The target was the YchJ-like middle NTF2-like domain-containing protein from Sutterella, possibly a single domain of it.

Target sequence: MLLVPKAKNLPKAKSSLSVGLCPCGSGRRFADCCGVYLSGGSQALGAPTPEALMRSRYSAYACGDDAYVLATWAPETRPSRLFEPGEARPKWMKLKVLGHSTAADGQSGEVHFRAVARTAHGALKMEEHSHFRRDEEGHWLYVSGEVLGT

Starting minibinder sequence: QKLSELAKKNAIILLKKMYKKAGMKISEKELEEILEELNDKKKREEVMKKLKKQAEEYGDNDIMLYYTKLKIVLYPQ

All structures and effects described here are predictions from a structural model, and none was verified by measurement.

The first mutant changed lysine 71 to histidine in the binder's fourth helix, where the lysine formed a salt bridge with target Glu87. Adding this change was predicted to make binding no different, and the template stayed as it was. His71 had no steady contact with the target, while binder Ile13 settled against target Thr150. The salt bridge seemed dispensable in this setting.

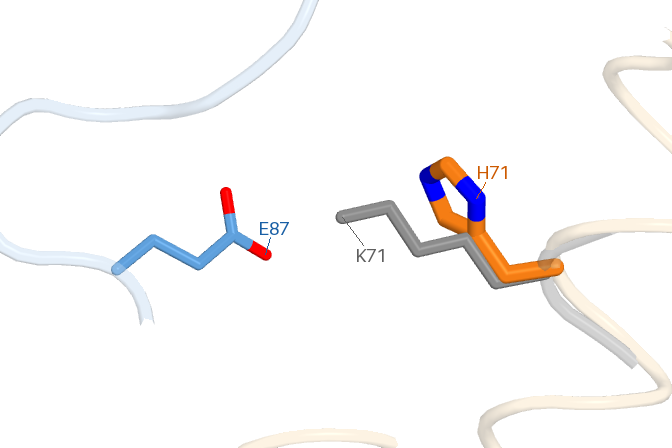
Lysine 71 to histidine near target Glu87, with the old side chain gray, the new one orange and target residues blue. Each close-up shows one of several predicted models, with close polar atoms joined by dashes; only those that persist from model to model count as bonds in the text.

Leucine 65 to valine, also in the fourth helix, shortened a side chain that lay against the target's His121 and Gly122. Predicted affinity was maintained, and the template was kept. Val65 touched the same residues, and binder Ile13 and Thr68 met target Thr150 and Leu124, respectively. A smaller hydrophobic group apparently covered this patch about as well.

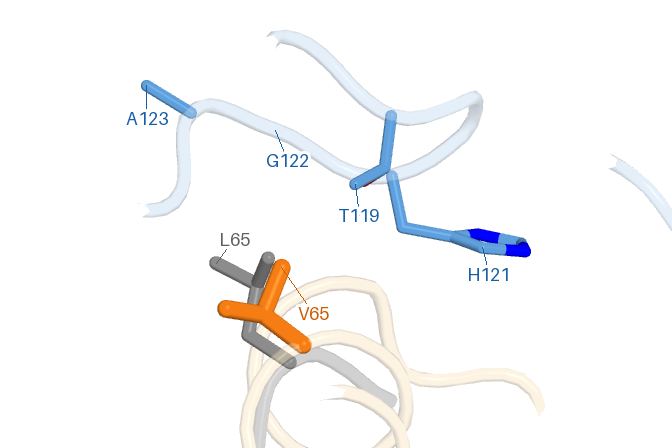
Leucine 65 to valine beside target Thr119, His121, Gly122 and Ala123.

In the binder's first helix, leucine 6 to tyrosine replaced a residue resting on target Glu146. For modelled binding, the change was harmful, and it was dropped. Tyr6 still rested on Glu146, and binder Gln77 reached target Trp92, but binder Lys69 lost its hydrogen bond to the backbone of target Thr150. The larger, more polar ring may have disturbed how the binder sat along the target's C-terminal stretch.

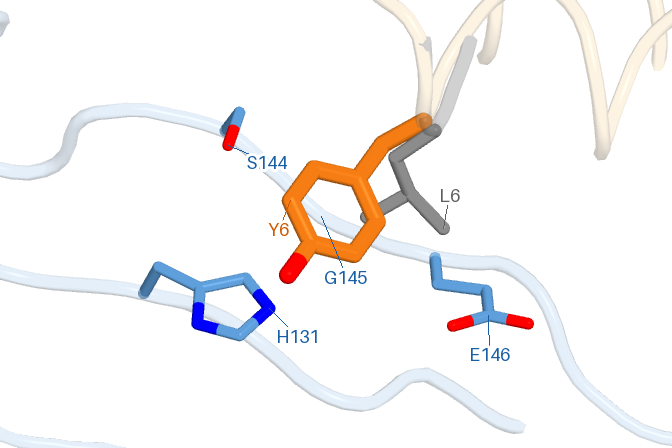
Leucine 6 to tyrosine near target Ser144, Gly145 and Glu146, with the old binder laid onto the new pose.

Proline 76 to valine altered the binder's C-terminal loop, where the proline lay on the target strand at Gly145 and Val147. This mutant was predicted to bind less strongly than the template and was set aside. Val76 leaned on target Tyr142 instead. Binder Gln77 lost its backbone hydrogen bond to target Arg57 and its contact with target Tyr61, and binder Ile72 left target Leu124. A new hydrogen bond from binder Lys17 to the target's Thr150 backbone did not compensate. Proline restricts the backbone, which probably helped hold the tail in place.

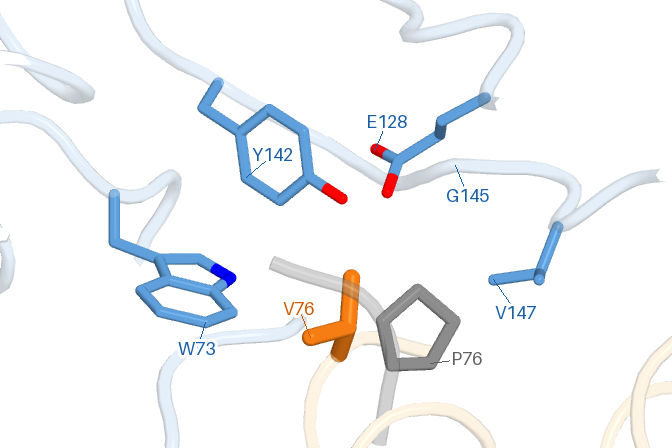
Proline 76 to valine with target Tyr142, Gly145 and Val147.

Proline 76 to isoleucine put a longer side chain at the same spot over target Gly145 and Val147. The model indicated that this should make binding weaker, so the proline stayed. Ile76 turned to target Tyr61 and Phe83, and binder Gln77 picked up target Tyr142. Like valine, isoleucine abandoned the strand, suggesting that the proline's shape mattered more than hydrophobic bulk.

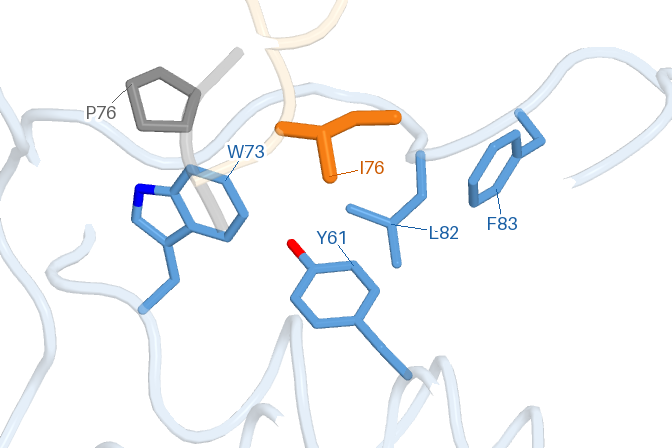
Proline 76 to isoleucine near target Tyr61 and Phe83, with the old binder laid onto the new pose.

Methionine 24 to lysine fell in a binder loop with no steady target contact. Computed affinity improved, and this mutant became the template. Lys24 made no steady contact either, and the only addition was binder Ile13 against target Thr150. That contact had also appeared in mutants with no predicted gain, so the contacts did not explain the result.

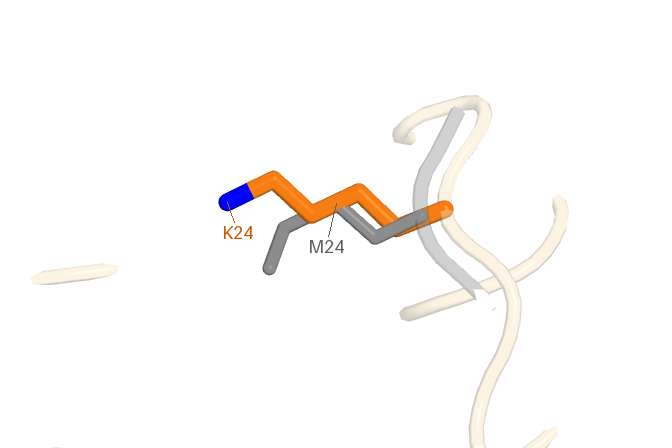
Methionine 24 to lysine, with no target residue close enough to be drawn.

Lysine 69 to glutamine changed a fourth-helix residue that lay along target Leu124 and hydrogen-bonded to the target's Thr150 backbone. The change was detrimental to predicted binding and was not kept. Gln69 retained Leu124 but not the hydrogen bond. Binder Ile13 also left Thr150, while binder Leu6 met target Leu148. Shorter and uncharged, glutamine was probably less able to hold the end of the target chain.

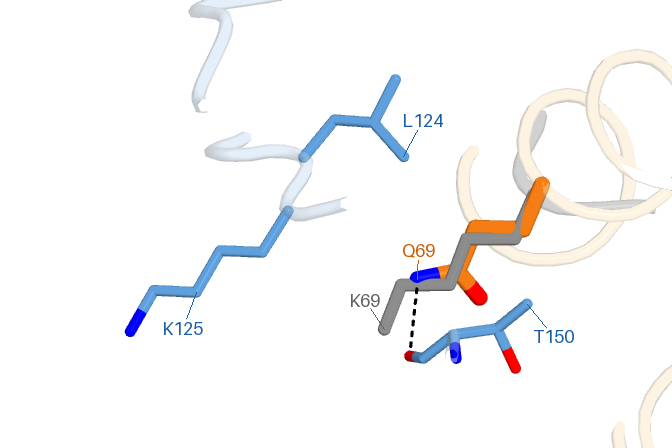
Lysine 69 to glutamine with target Leu124, Lys125 and Thr150.

Lysine 71 to tyrosine placed an aromatic ring where the binder had its salt bridge to target Glu87. In the model, this mutant bound less strongly than the template, and the lysine remained. Tyr71 packed against target Phe83 and Glu87 and hydrogen-bonded to the Glu84 backbone. Binder Lys52 and Tyr67 added hydrogen bonds to the same target loop, but binder Ile72 came off target Leu124. Since histidine had been tolerated, the likelier cost was the bulkier ring unseating Ile72 rather than the missing charge.

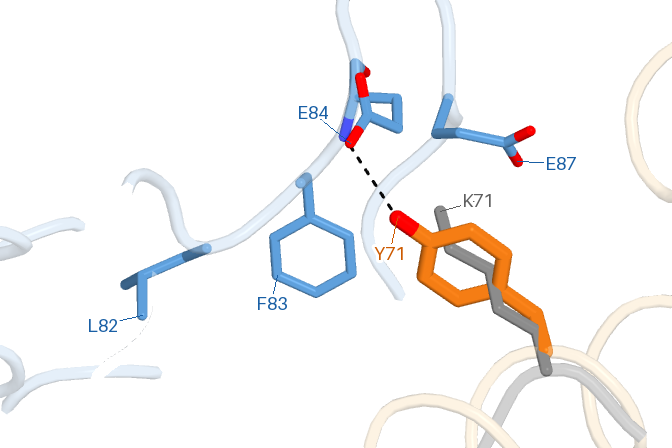
Lysine 71 to tyrosine among target Leu82, Phe83, Glu84 and Glu87.

Lysine 69 to arginine revisited the binder residue spanning target Leu124 and the Thr150 backbone. Making this change was expected to leave binding about the same, and the template was retained. Arg69 preserved both interactions, and binder Ile72 gained target Val147. Together with the glutamine mutant, this suggested that the position suited a long, positively charged side chain.

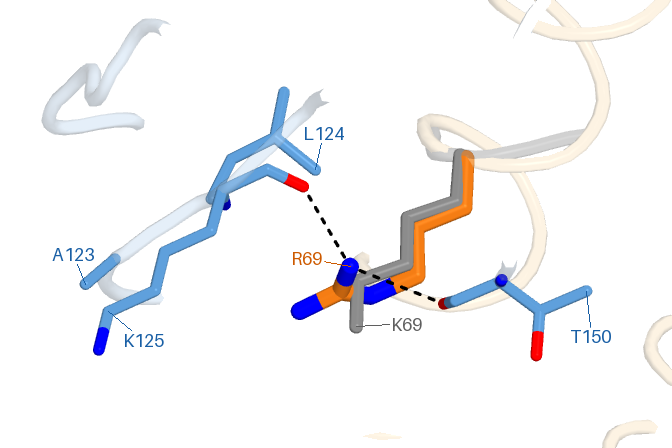
Lysine 69 to arginine with target Ala123, Leu124, Lys125 and Thr150.

Isoleucine 13 to threonine made a first-helix residue touching target Thr150 smaller and more polar. Modelled affinity held level, and the change was not carried forward. Thr13 had no steady target contact and the pose shifted, so the isoleucine's contact probably contributed little.

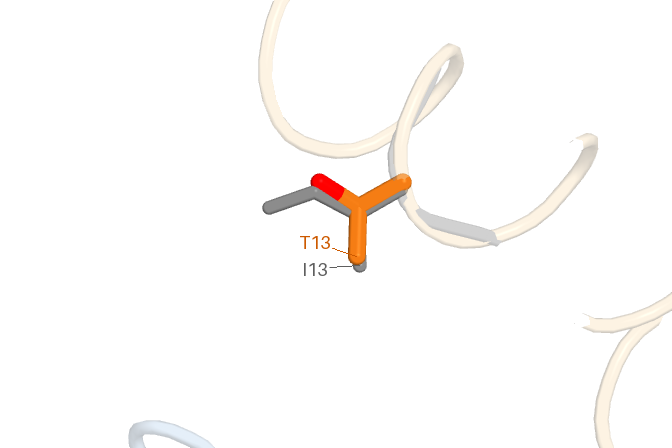
Isoleucine 13 to threonine, with the old binder laid onto the new pose and no target residue near enough to draw.

Proline 76 to isoleucine was tried again, now on the Lys24 template, where the proline still lay on target Gly145 and Val147. For predicted binding, it was very harmful, and it was discarded. Ile76 again moved to target Tyr61 and Phe83. This time binder Gln77 lost target Arg57 and Tyr61, and binder Lys69 lost its hydrogen bond to target Thr150. These wider losses may account for the larger penalty.

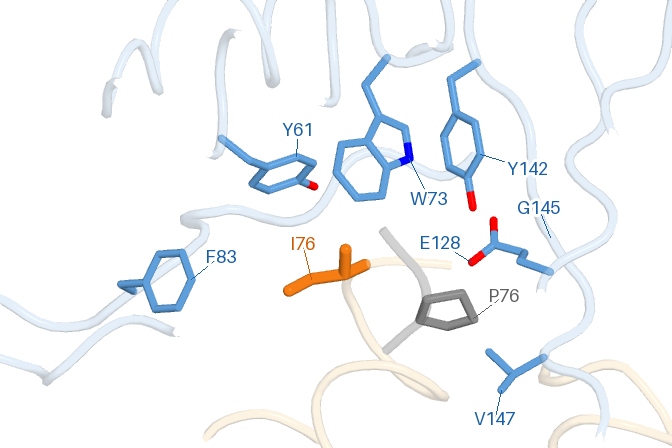
Proline 76 to isoleucine with target Tyr61, Phe83, Gly145 and Val147.

Glutamate 45 to glutamine removed a charge from the binder's third helix. The glutamate formed a salt bridge with target Arg81 but also sat near the like-charged target Glu84. The mutant was computed to bind far less strongly than the template and was dropped. Gln45 had no steady contact, and the binder adopted a different pose. The acid's help in orienting the binder probably outweighed any repulsion from Glu84.

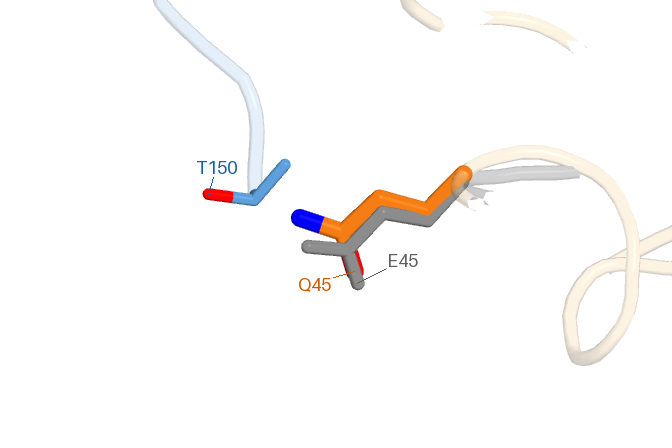
Glutamate 45 to glutamine with target Thr150, the old binder laid onto the new pose.

Asparagine 61 to leucine, in the fourth helix, replaced a residue that both packed against target His121 and hydrogen-bonded to it. Adding this change was predicted to weaken binding, so the asparagine stayed. Leu61 only grazed His121, and binder Leu65 lost target Gly122, although binder Lys41 and Glu45 gained hydrogen bonds to the target backbone at Arg78 and Ser80, respectively. A leucine side chain cannot hydrogen-bond, and the histidine seemed to need a polar partner here.

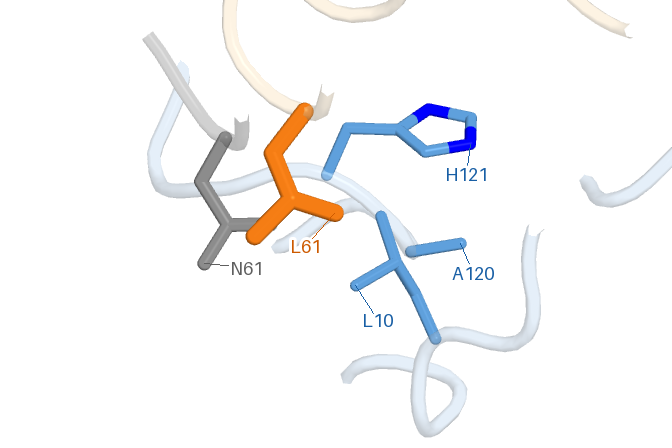
Asparagine 61 to leucine near target Leu10, Ala120 and His121.

Leucine 14 to valine trimmed a first-helix side chain resting on target Thr150. Predicted affinity worsened greatly, and the template was unchanged. Val14 made no steady contact and the pose shifted, bringing binder Leu6 to target Ser144 and Gly145 and giving binder Asn10 a hydrogen bond to the Gly145 backbone. Binder Asn10 and Ile13 stopped packing against Thr150, and binder Asn61 lost its hydrogen bond to target His121. Valine, shorter and less suited to helices, may have changed how the first helix was seated.

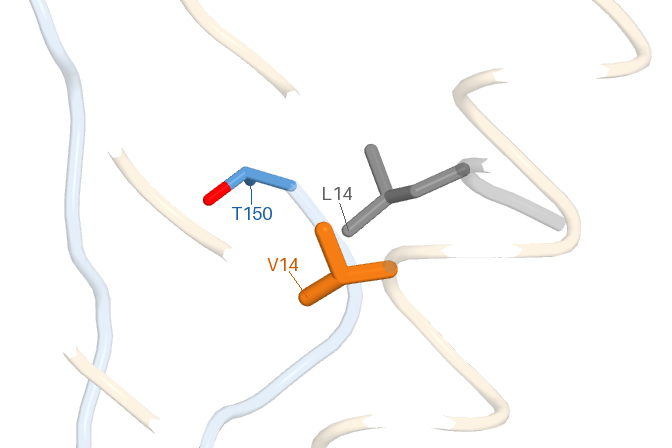
Leucine 14 to valine beside target Thr150.

Glutamate 5 to proline came near the start of the first helix, at a position with no steady target contact. The change was beneficial for modelled binding and joined Lys24 in the template. Pro5 also stayed clear of the target, and binder Asn10, Ile13 and Leu14 all stopped packing against target Thr150. The contacts did not explain the gain, though proline often fits a helix's first turn.

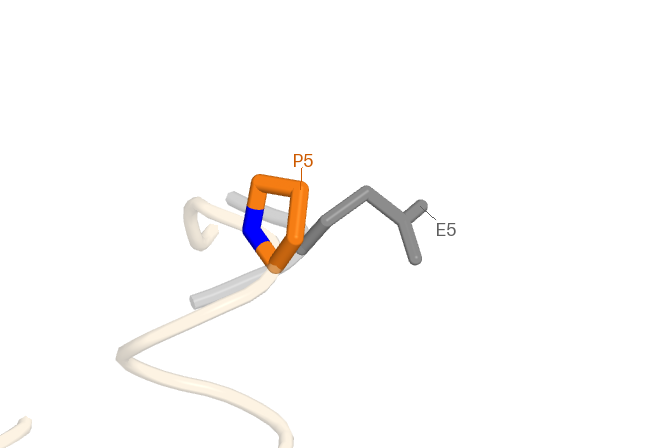
Glutamate 5 to proline, with no target residue within drawing range.

Leucine 65 to phenylalanine enlarged a binder residue that, in this template, touched target Gly122 and Leu124. The mutant was predicted to bind more strongly than the template and took its place. Phe65 spread across target His121, Gly122, Ala123 and Leu124. Elsewhere, binder Leu6, Lys41 and Glu45 gained contacts with target Glu146, Pro75 and Ser80, respectively, while binder Gln77 lost its backbone hydrogen bond to target Tyr142. Glycine and alanine leave a shallow surface, which a flat ring probably covered more fully than leucine or valine.

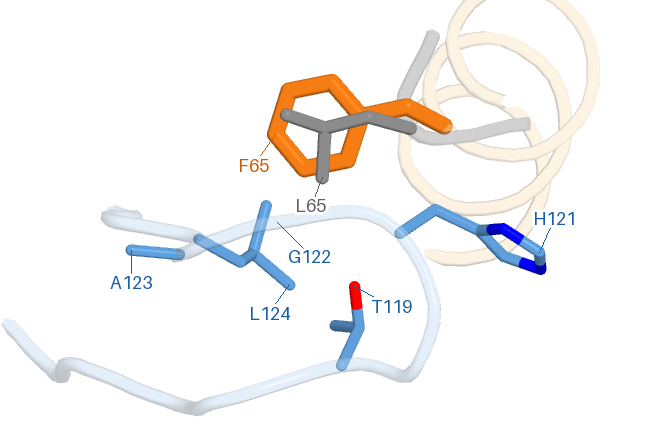
Leucine 65 to phenylalanine over target His121, Gly122, Ala123 and Leu124.

Tyrosine 58 to methionine changed a third-helix residue with no steady target contact. The model suggested that this should make little difference to binding, and the tyrosine was kept. Met58 likewise made no steady contact, consistent with a position outside the interface.

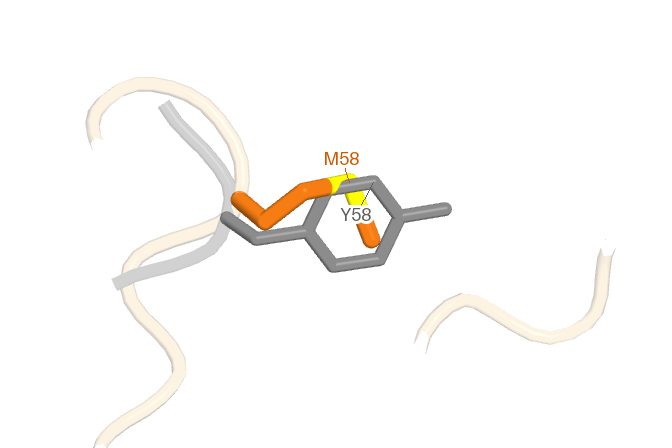
Tyrosine 58 to methionine, with no target residue near enough to show.

Leucine 6 to glutamate introduced an acid where the binder rested on target Glu146. Computed affinity fell sharply, and the leucine remained. Glu6 only brushed target Val147, Leu148 and Gly149, and binder Lys69 came off target Leu124. Repulsion from Glu146 was a likely cause, and with the tyrosine result it pointed to a preference for a moderately sized nonpolar side chain.

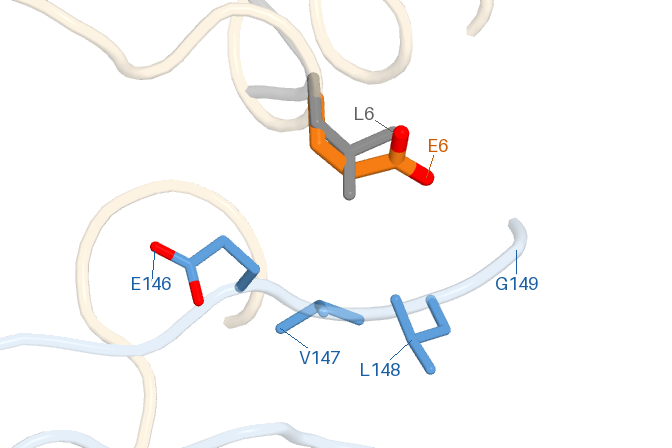
Leucine 6 to glutamate near target Glu146, Val147, Leu148 and Gly149.

The best design carried methionine 24 to lysine, glutamate 5 to proline and leucine 65 to phenylalanine. It was predicted to bind far better than the starting design, with a confidently modelled interface.

Final sequence: QKLSPLAKKNAIILLKKMYKKAGKKISEKELEEILEELNDKKKREEVMKKLKKQAEEYGDNDIMFYYTKLKIVLYPQ

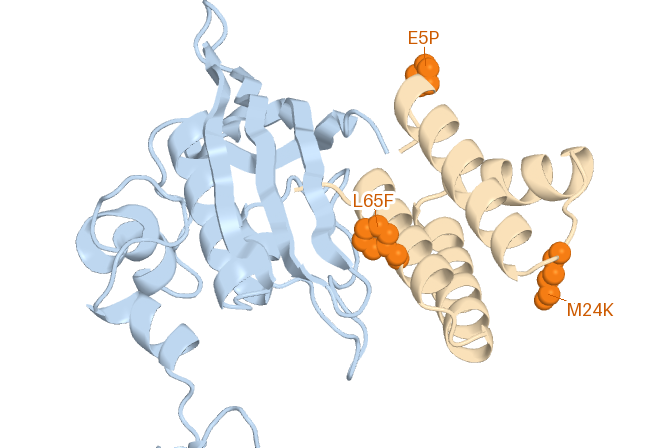
The whole final complex, with the target pale blue, the binder pale orange and side chains that differ from the start as orange spheres.

The predictions favored a binder whose fourth helix covered the target from His121 to Met126, with a hydrogen-bonding Asn61 at His121, an aromatic Phe65 over the shallow patch beside it, and lysine or arginine at position 69 along Leu124. Binder Ile72 lay on target Trp92, Leu124 and Met126, and Val73 on target Val147, though neither binder residue was varied. In the tail, the model preferred Pro76 against target Gly145 and Val147, with Gln77 reaching target Arg57 and Tyr61. It also favored leucines at binder positions 6 and 14, facing target Glu146 and Thr150, and the acidic binder Glu45, which in the final model hydrogen-bonded to target Ser80. Away from the interface, binder Pro5 and Lys24 helped for reasons the contacts did not reveal.

The predictions argued against tyrosine or an acid at binder position 6, valine at 14, a neutral amide at 45 or 69, leucine at 61, tyrosine at 71 and branched hydrophobic residues at 76. New contacts alone did not ensure better predicted binding, particularly when they came at the expense of established ones.